# Designing an antibody Fv against human NXNL2

The target is human nucleoredoxin-like protein 2 (NXNL2), a member of the thioredoxin family. The site considered here consists mostly of loops, with neighbouring stretches of helix and strand.

Target sequence: MVDILGERHLVTCKGATVEAEAALQNKVVALYFAAARCAPSRDFTPLLCDFYTALVAEARRPAPFEVVFVSADGSSQEMLDFMRELHGAWLALPFHDPYRHELRKRYNVTAIPKLVIVKQNGEVITNKGRKQIRERGLACFQDWVEAADIFQNFSV

Starting antibody Fv: VH: QVQLVQSGAEVKKPGSSVKVSCKASGGTFSSYAIHWVRQAPGQGLEWMGEIIPIFGTADYNQRFKGRVTITADESTSTAYMELSSLRSEDTAVYYCARDSEYYDYAFDIWGQGTLVTVSS VL: DIVMTQTPLSLSVTPGQPASISCRSSQSLLYSDGETYLHWYLQKPGQSPQLLIYEVSNRFSGVPDRFSGSGSGTDFTLKISRVEAEDVGVYYCMQSTEWPYTFGQGTKLEIK

In silico complex, binder last:
């Protein structure tokens, strides 16, 4: 499952809407739980941005990787400002979508920031994505893509 | 240093409610879960539920769903647990505790506990 | 719910002697990420519980190296190589692999 996102829509930092199924199909998906007023989130977000950019935006063949931001911000404007300031060109659940809370419960998120790496069926590859990126950098993505059983040519 | 300081002991009658507070000091409050755990006299530990204050929603052990309400106030760095329809078997020490990603969902900091006595 | 079962429930040890406490879970605590979320706490008389061991075998800050944890899957052990008077209290295992979080029933350690 991408059925954990079903027929939902995701948003870009510019406010554009995309369909979750089309945007996430055949990719390793990272669910990113964070908030602008959380100092550890602000410290980690630039590192995640560098990781994403190296895999997706600057690679000769973009990696099959996408980030879905699950905001704990207090307002839509706070969420979008955070995305514009520090985030990469990834996606988010809309601020008003109550599914943000269901995802937190499903993945047992008890602290933020939290980066949960999932398969297409929603099964967890790792709930320590933040730690792995800090310790191993880009190398950790090879383990994620192998666990997700996604075949694709990419270069990092 | 982060500390969790709880409200004082309470004596309650059956059928009433109790609200226990847990104030965090010396560190970050809103981004970490505050858990509630109880211990009846001479008994073991029982997890009741948790809240991550920045999310504003709580999760409950199904055993207590319908009687327990967990809330948080970010402005005062205080979490609350309210238990309603009290019975004598609810006599226990009630603890709040913080988990941390750094310790893999273990509870690294505990409050001092609040004794709630339910007697007629 | 995952049931956590500790043995023994009570233990009386001469100072300087080893102690061993077993914790079993009703299902594997191994998560799909290869990690095992099993933790140990000590509750000294009249005190709140305190973290001893997290994720099976990692000692919490300030915990003496005479404490060690081991195990996998459903079977876990806490060992104290040389029991000291300050080690008295009740020892609990806890899993945080899935909701609801659950504790073992506790093992009371006493000095004989």
């Amino acid at each position: 499952m991408v059925d954990i996102l079903g027929e939902r829509h995701l948003v870009t930092c510019k406010g554009a809407t995309v369909e979750a199924e089309a945007a996430l199909q055949n990719k390793v998906v990272a669910l990113y739980f964070a908030a602008a007023r959380c100092a550890p989130s602000r410290d980690f977000t630039p590192l995640l941005c560098d990781f994403y950019t190296a895999l997706v935006a600057e690679a000769r063949r973009p990696a099959p990787f996408e980030v879905v931001f699950v905001s704990a911000d207090g307002s839509s404007q706070e969420m979008l400002d955070f995305m514009r300031e520090l985030h990469g060109a990834w996606l988010a659940l809309p601020f008003h979508d109550p599914y943000r809370h269901e995802l937190r419960k499903r993945y047992n998120v008890t602290a933020i920031p939290k980066l949960v790496i999932v398969k297409q069926n929603g099964e967890v590859i790792t709930n320590k994505g933040r730690k792995q990126i800090r310790e191993r950098g880009l190398a950790c993505f090879q383990d994620w893509v192998e666990a997700a059983d996604i075949f694709q040519n990419f270069s990092v | 240093q982060v500390q969790l300081v709880q409200s004082g002991a309470e004596v309650k009658k059956p059928g009433s409610s109790v609200k226990v507070s847990c104030k965090a000091s010396g560190g970050t409050f809103s981004s970490y879960a505050i858990h509630w755990v109880r211990q009846a006299p001479g008994q073991g530990l029982e997890w009741m539920g948790e809240i991550i204050p920045i999310f504003g929603t709580a999760d409950y052990n199904q055993r207590f769903k319908g009687r327990v309400t967990i809330t948080a106030d970010e402005s005062t760095s205080t979490a609350y647990m309210e238990l309603s329809s009290l019975r004598s078997e609810d006599t226990a020490v009630y603890y709040c505790a913080r988990d941390s990603e750094y310790y893999d969902y273990a509870f690294d900091i505990w409050g001092q506990g609040t004794l709630v006595t339910v007697s007629s | 719910d995952i049931v956590m079962t500790q043995t023994p429930l009570s233990l009386s040890v001469t100072p300087g002697q080893p102690a061993s406490i077993s914790c079993r879970s009703s299902q594997s605590l191994l998560y799909s990420d290869g990690e095992t979320y099993l933790h140990w706490y000590l509750q000294k008389p009249g005190q709140s519980p305190q973290l001893l061991i997290y994720e099976v075998s990692n000692r919490f800050s300030g915990v003496p190296d005479r404490f060690s944890g081991s195990g996998s899957g459903t079977d876990f052990t806490l060992k104290i190589s040389r029991v000291e008077a300050e080690d008295v209290g009740v020892y609990y295992c806890m899993q945080s692999t899935e909701w609801p979080y659950t504790f073992g029933q506790g093992t009371k350690l006493e000095i004989k």

Numbering runs sequentially along each chain, with no antibody-specific scheme. Every structure here is a computed model, and every binding outcome is predicted rather than measured.

## 1. Heavy-chain Y32W and S100G

The starting antibody has no reliable placement on the target, so heavy-chain Tyr32 (CDR-H1) and Ser100 (CDR-H3) have no assignable partners. Do Y32W and S100G weaken or strengthen predicted binding?

Neither; it stays equally poor. This candidate also lacks a reliable placement, and the start remains the running best.

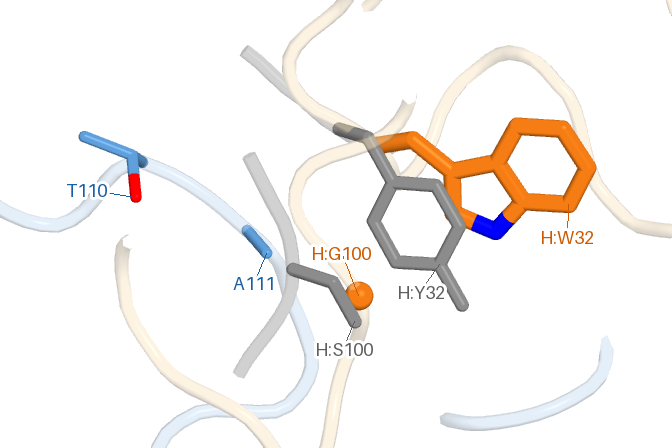
Heavy-chain Y32W and S100G with target Thr110 and Ala111, showing old side chains in gray, new ones in orange and target residues in blue. Throughout, dashed lines are the polar contacts of just the one model drawn; a bond that most other predictions lack is treated as absent in the text.

## 2. Heavy-chain I52Q

Heavy-chain Ile52, in CDR-H2, likewise has no defined contacts. Is the polar replacement I52Q expected to enhance or reduce affinity?

It is expected to do neither. The complex remains uncertain, and isoleucine stays.

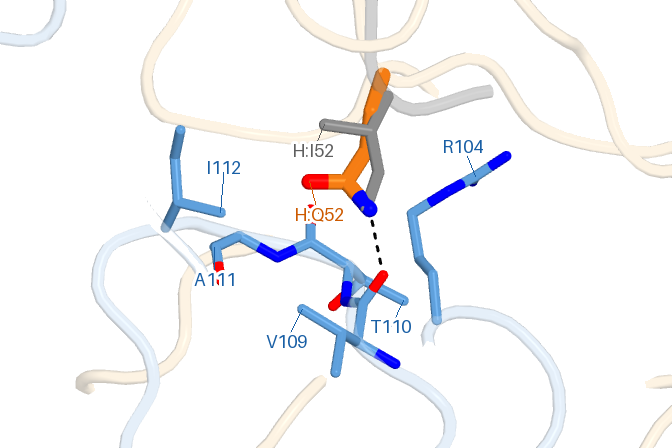
Heavy-chain I52Q with target Arg104 and Val109 through Ile112.

## 3. Heavy-chain S100G and light-chain Y31W

Still without defined contacts, we come to heavy-chain S100G paired with light-chain Y31W, a larger ring in CDR-L1. Would they disrupt binding?

No, predicted binding improves, and this becomes the running best. Neither new residue touches the target consistently, so their contacts do not explain the gain.

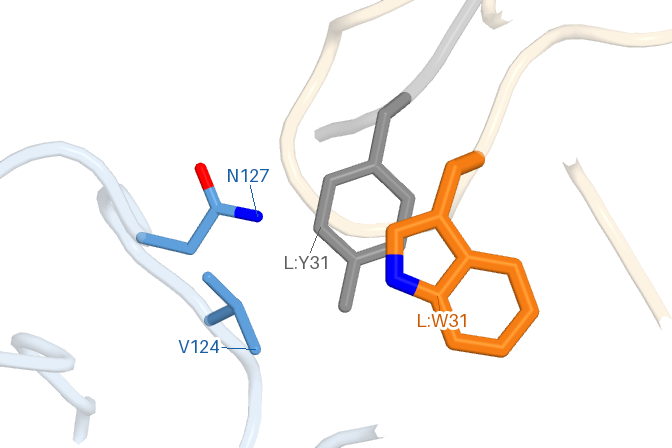
Light-chain Y31W with target Val124 and Asn127.

## 4. Heavy-chain Y32V, I52T, D99L and D104E

Heavy-chain Tyr32 now rests against target Ala111. Target Thr110 meets heavy-chain Ile52 and, faintly, Asp99, while heavy-chain Asp104 forms salt bridges with target Lys114 and Lys128. Can you tell me whether the Y32V, I52T, D99L and D104E candidate loses or gains affinity?

It loses predicted affinity, along with any reliable placement, and is dropped. Reduced packing or disturbed charge pairing could be responsible, but no single replacement can be blamed.

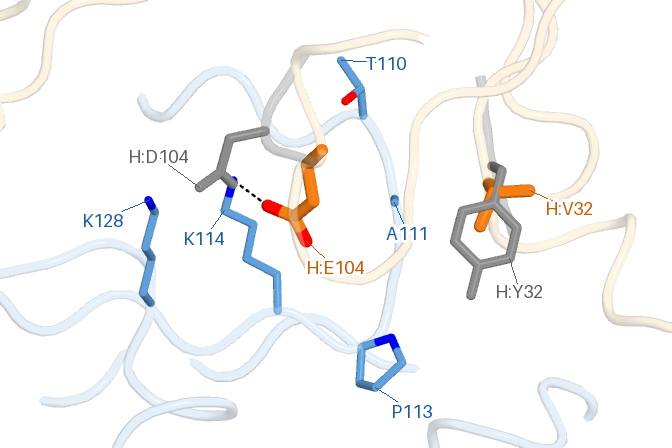
Heavy-chain D104E and Y32V with target Thr110, Ala111, Lys114 and Lys128.

## 5. Heavy-chain G100P, light-chain W31Y and E35Y

Heavy-chain Gly100 and light-chain Trp31 lack regular partners, whereas light-chain Glu35 (CDR-L1) lies against target Lys128. What verdict would you give G100P, W31Y and E35Y?

Unfavourable; predicted binding falls, and the running best stands. The complex becomes uncertain again, perhaps because proline constrains CDR-H3 or because the target lysine loses an acidic neighbour.

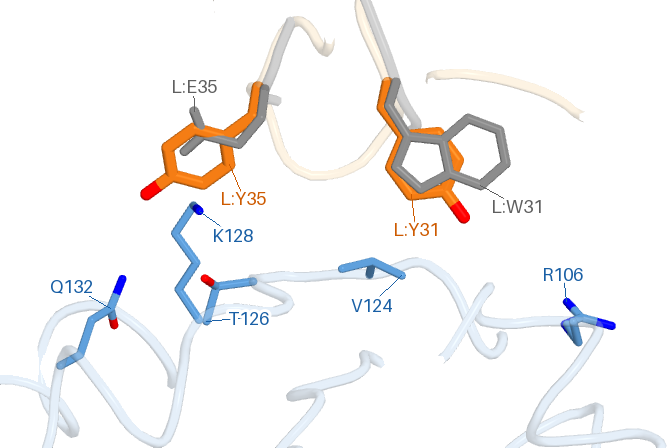
Light-chain E35Y and W31Y with target Arg106, Val124, Thr126 and Lys128.

## 6. Heavy-chain G100S, Y102E and Y103S, light-chain W31Y

Of these four positions, only heavy-chain Tyr102 in CDR-H3 reaches the target, grazing its Arg130 and Arg134. Do the replacements weaken or strengthen binding?

They strengthen it in the model, and all are carried forward. The three new heavy-chain residues make no lasting contact, and light-chain Tyr31 only brushes target Arg106 and Tyr107. Elsewhere, heavy-chain Asp59 gains a salt bridge to target Arg104, and heavy-chain Tyr105 a hydrogen bond to target Asn127.

Two replacements are reversions, so only Y102E and Y103S separate this candidate from the start. Shedding two bulky rings may let CDR-H3 settle better.

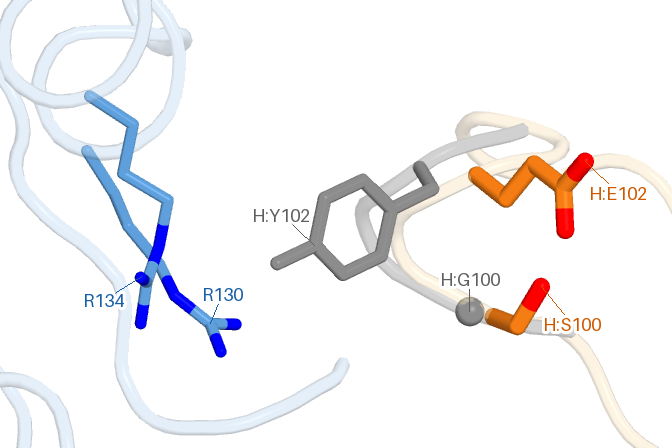
Heavy-chain Y102E and G100S with target Arg130 and Arg134.

## 7. Heavy-chain Y32F, E102D and S103Y

Heavy-chain Tyr32 leans on target Ala111, while heavy-chain Glu102 and Ser103 have no stable partners. Are Y32F, E102D and S103Y expected to enhance or reduce affinity?

They are expected to reduce it slightly and are not kept. Heavy-chain Asp102 gains a salt bridge to target Arg130, and heavy-chain Glu101 meets target Lys114, but heavy-chain Phe32 only skims target Thr110 and Ala111. Looser packing, or the returning CDR-H3 ring, may outweigh the new charge pair.

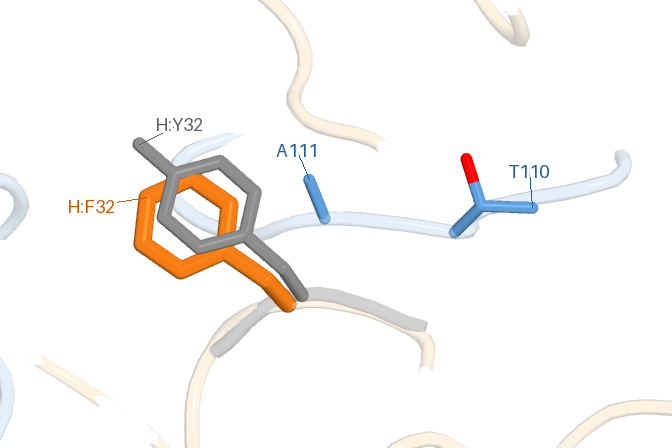
Heavy-chain Y32F with target Thr110 and Ala111.

## 8. Heavy-chain S103G and Y105W

Heavy-chain Ser103 has no regular partner. Its CDR-H3 neighbour Tyr105 lies against target Asn108 and Thr110, hydrogen-bonding to the target's Asn108 backbone, Lys114 and Asn127. Would S103G and Y105W disrupt binding?

No, predicted binding improves greatly, giving a new running best. Heavy-chain Trp105 keeps the backbone bond and packing, gives up the other two hydrogen bonds, and rests against target Asn127. Heavy-chain Phe55 now reaches target Phe33 and light-chain Trp99 reaches target Asn108, although heavy-chain Asp59 loses a salt bridge to target Lys105.

The broader indole may cover this surface better while glycine lets the loop adjust; their contributions cannot be separated here.

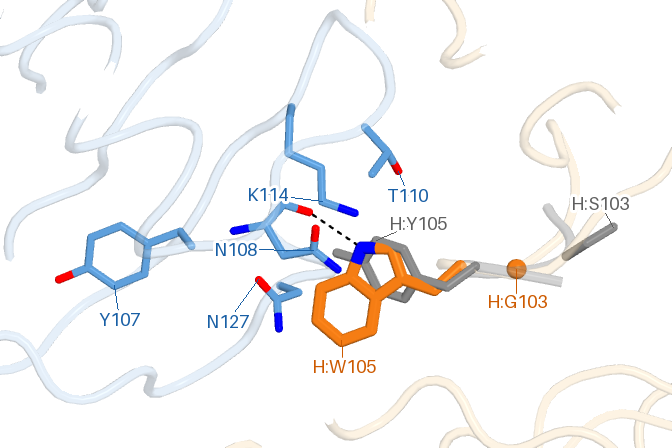
Heavy-chain Y105W and S103G with target Asn108, Thr110, Lys114 and Asn127.

## 9. Heavy-chain S31D and E50T, light-chain D33L

Heavy-chain Ser31 (CDR-H1) sits against target Ile112, sharing a backbone hydrogen bond. Heavy-chain Glu50 (CDR-H2) grazes target Arg104, Asn108 and Thr110. Light-chain Asp33 (CDR-L1) meets target Thr126 and hydrogen-bonds to Asn127. Does the S31D, E50T and D33L candidate lose or gain affinity against the running best?

Neither is predicted, and it is set aside. Heavy-chain Asp31 keeps the backbone bond and touches target Cys38, heavy-chain Thr50 disengages, and light-chain Leu33 shifts to target Ile125, with packing and a backbone bond. These exchanges and others elsewhere may cancel out.

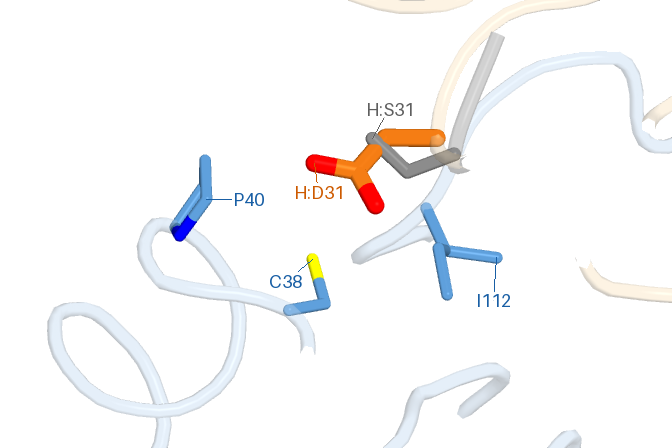
Heavy-chain S31D with target Cys38, Pro40 and Ile112.

## 10. Heavy-chain T28D and light-chain E98Q

Neither heavy-chain Thr28 (CDR-H1) nor light-chain Glu98 (CDR-L3) consistently meets the target. What verdict would you give T28D and E98Q?

Neutral; modelled binding is about level, so neither is retained. Heavy-chain Asp28 reaches target Pro40, while light-chain Gln98 stays unengaged. Losses elsewhere, including heavy-chain Asp59's salt bridge to target Arg104, may offset the added packing.

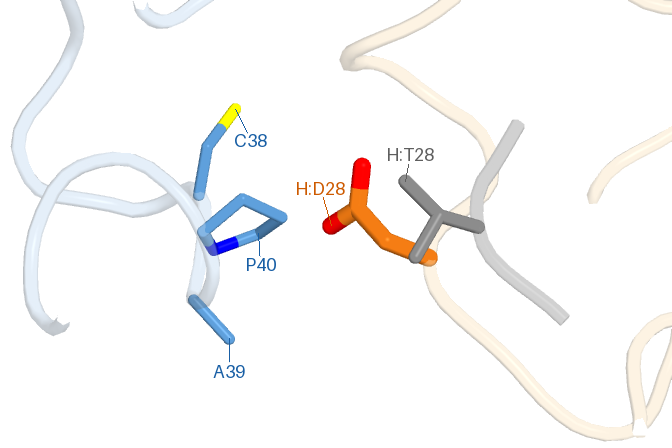
Heavy-chain T28D with target Cys38, Ala39 and Pro40.

## 11. Heavy-chain G103S and light-chain W99Y

Heavy-chain Gly103 makes no lasting contact. Light-chain Trp99 (CDR-L3) covers target Lys105 and Asn108 and hydrogen-bonds to the latter. Do G103S and W99Y weaken or strengthen binding?

They weaken predicted binding and are discarded. Light-chain Tyr99 retains only packing against target Asn108, and light-chain Tyr101 loses its hydrogen bond to that residue. The smaller ring may support this patch less well, though serine could also restrict CDR-H3.

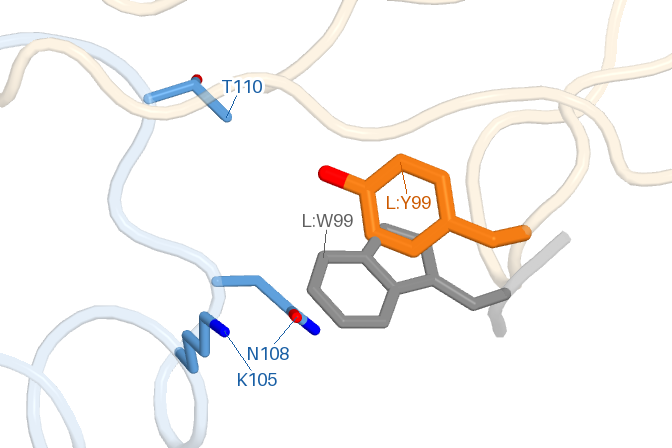
Light-chain W99Y with target Lys105, Asn108 and Thr110.

## 12. Heavy-chain T28D, I54V and T57E

Heavy-chain Thr28 is unengaged. In CDR-H2, Ile54 contacts target Ala35, Arg37, Ala72 and Ile112, while heavy-chain Thr57 touches target His101 and hydrogen-bonds to Arg104. Are T28D, I54V and T57E expected to enhance or reduce affinity?

They are expected to enhance it, and all join the running best. Heavy-chain Asp28 hydrogen-bonds to the target's Ala39 backbone and meets Pro40. Heavy-chain Val54 makes a backbone hydrogen bond to target Arg37 and nestles against Cys38, Ala72 and Ile112. Heavy-chain Glu57 hydrogen-bonds to target His101 and forms a salt bridge with Arg104.

That charge pairing plausibly helps. Since T28D also appears in a neutral candidate, the CDR-H2 pair may matter more, but neither is tested alone.

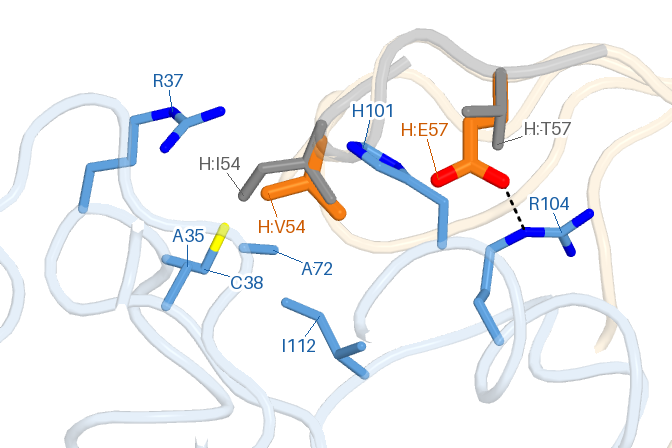
Heavy-chain I54V and T57E with target Arg37, Cys38, Ala72, His101, Arg104 and Ile112.

## 13. Heavy-chain E50Q

Heavy-chain Glu50 only brushes target Arg104, Asn108 and Thr110. Would removing its charge with E50Q disrupt binding?

No, computed binding looks undisturbed, and glutamate stays. Heavy-chain Gln50 gains a hydrogen bond to target Asn108, which may merely compensate for lost attraction to the nearby arginine.

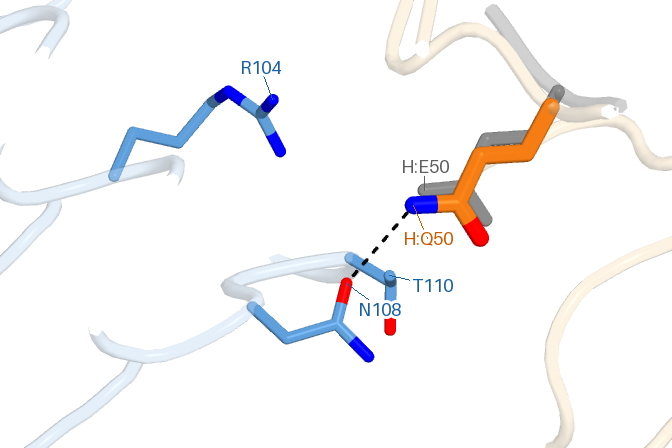
Heavy-chain E50Q with target Arg104, Asn108 and Thr110.

## 14. Light-chain E35W

Light-chain Glu35 rests against target Lys128. Can you tell me whether E35W loses or gains affinity?

Neither, by prediction, so the running best stands. Tryptophan meets the same lysine, suggesting that an acid is dispensable here and making its loss a less likely explanation for candidate 5.

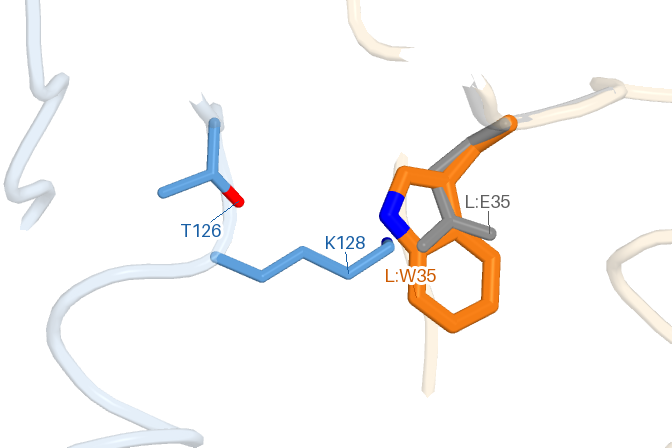
Light-chain E35W with target Thr126 and Lys128.

## What does this target want?

The overall best is candidate 12, predicted to bind far better than the start, with a confidently modelled interface. It carries heavy-chain T28D, I54V, T57E, Y102E, Y103G and Y105W, and the original light chain.

Final sequence: VH: QVQLVQSGAEVKKPGSSVKVSCKASGGDFSSYAIHWVRQAPGQGLEWMGEIIPVFGEADYNQRFKGRVTITADESTSTAYMELSSLRSEDTAVYYCARDSEEGDWAFDIWGQGTLVTVSS VL: DIVMTQTPLSLSVTPGQPASISCRSSQSLLYSDGETYLHWYLQKPGQSPQLLIYEVSNRFSGVPDRFSGSGSGTDFTLKISRVEAEDVGVYYCMQSTEWPYTFGQGTKLEIK

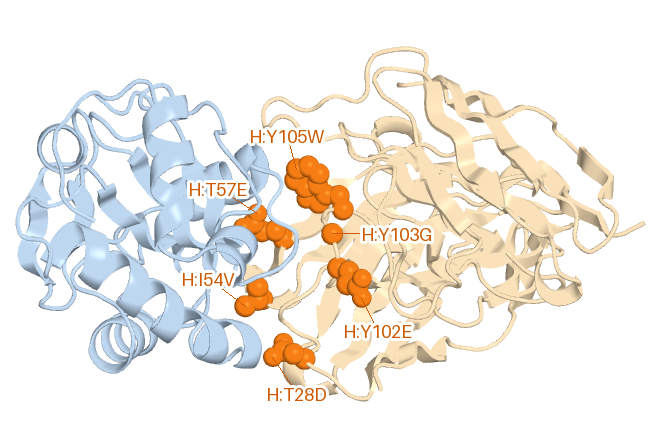
The whole final complex, with the target pale blue, the binder pale orange and side chains that differ from the start as orange spheres.

The predictions favour aromatic side chains around target Asn108: heavy-chain Trp105 with light-chain Trp99 and Tyr101. Alongside them, heavy-chain Tyr32, Ile52 and Asp99 cover target Thr110 and Ala111, flanked by backbone hydrogen bonds from heavy-chain Ser31 and Ala33. Hydrophobic heavy-chain Val54 and Phe55 fill the patch around target Ala72.

They also favour acids facing the target's basic residues. Heavy-chain Glu57 and Asp59 pair with target Arg104, heavy-chain framework Glu74 with target Arg37, and heavy-chain Asp104 with target Lys114 and Lys128, the latter shared with light-chain Glu55.

A small residue appears to suit heavy-chain position 103. On the evidence of combined replacements, the predictions discourage proline at heavy-chain position 100, a smaller ring at light-chain position 99, and altering several central contacts at once. An extra hydrogen bond or salt bridge does not by itself ensure better predicted binding.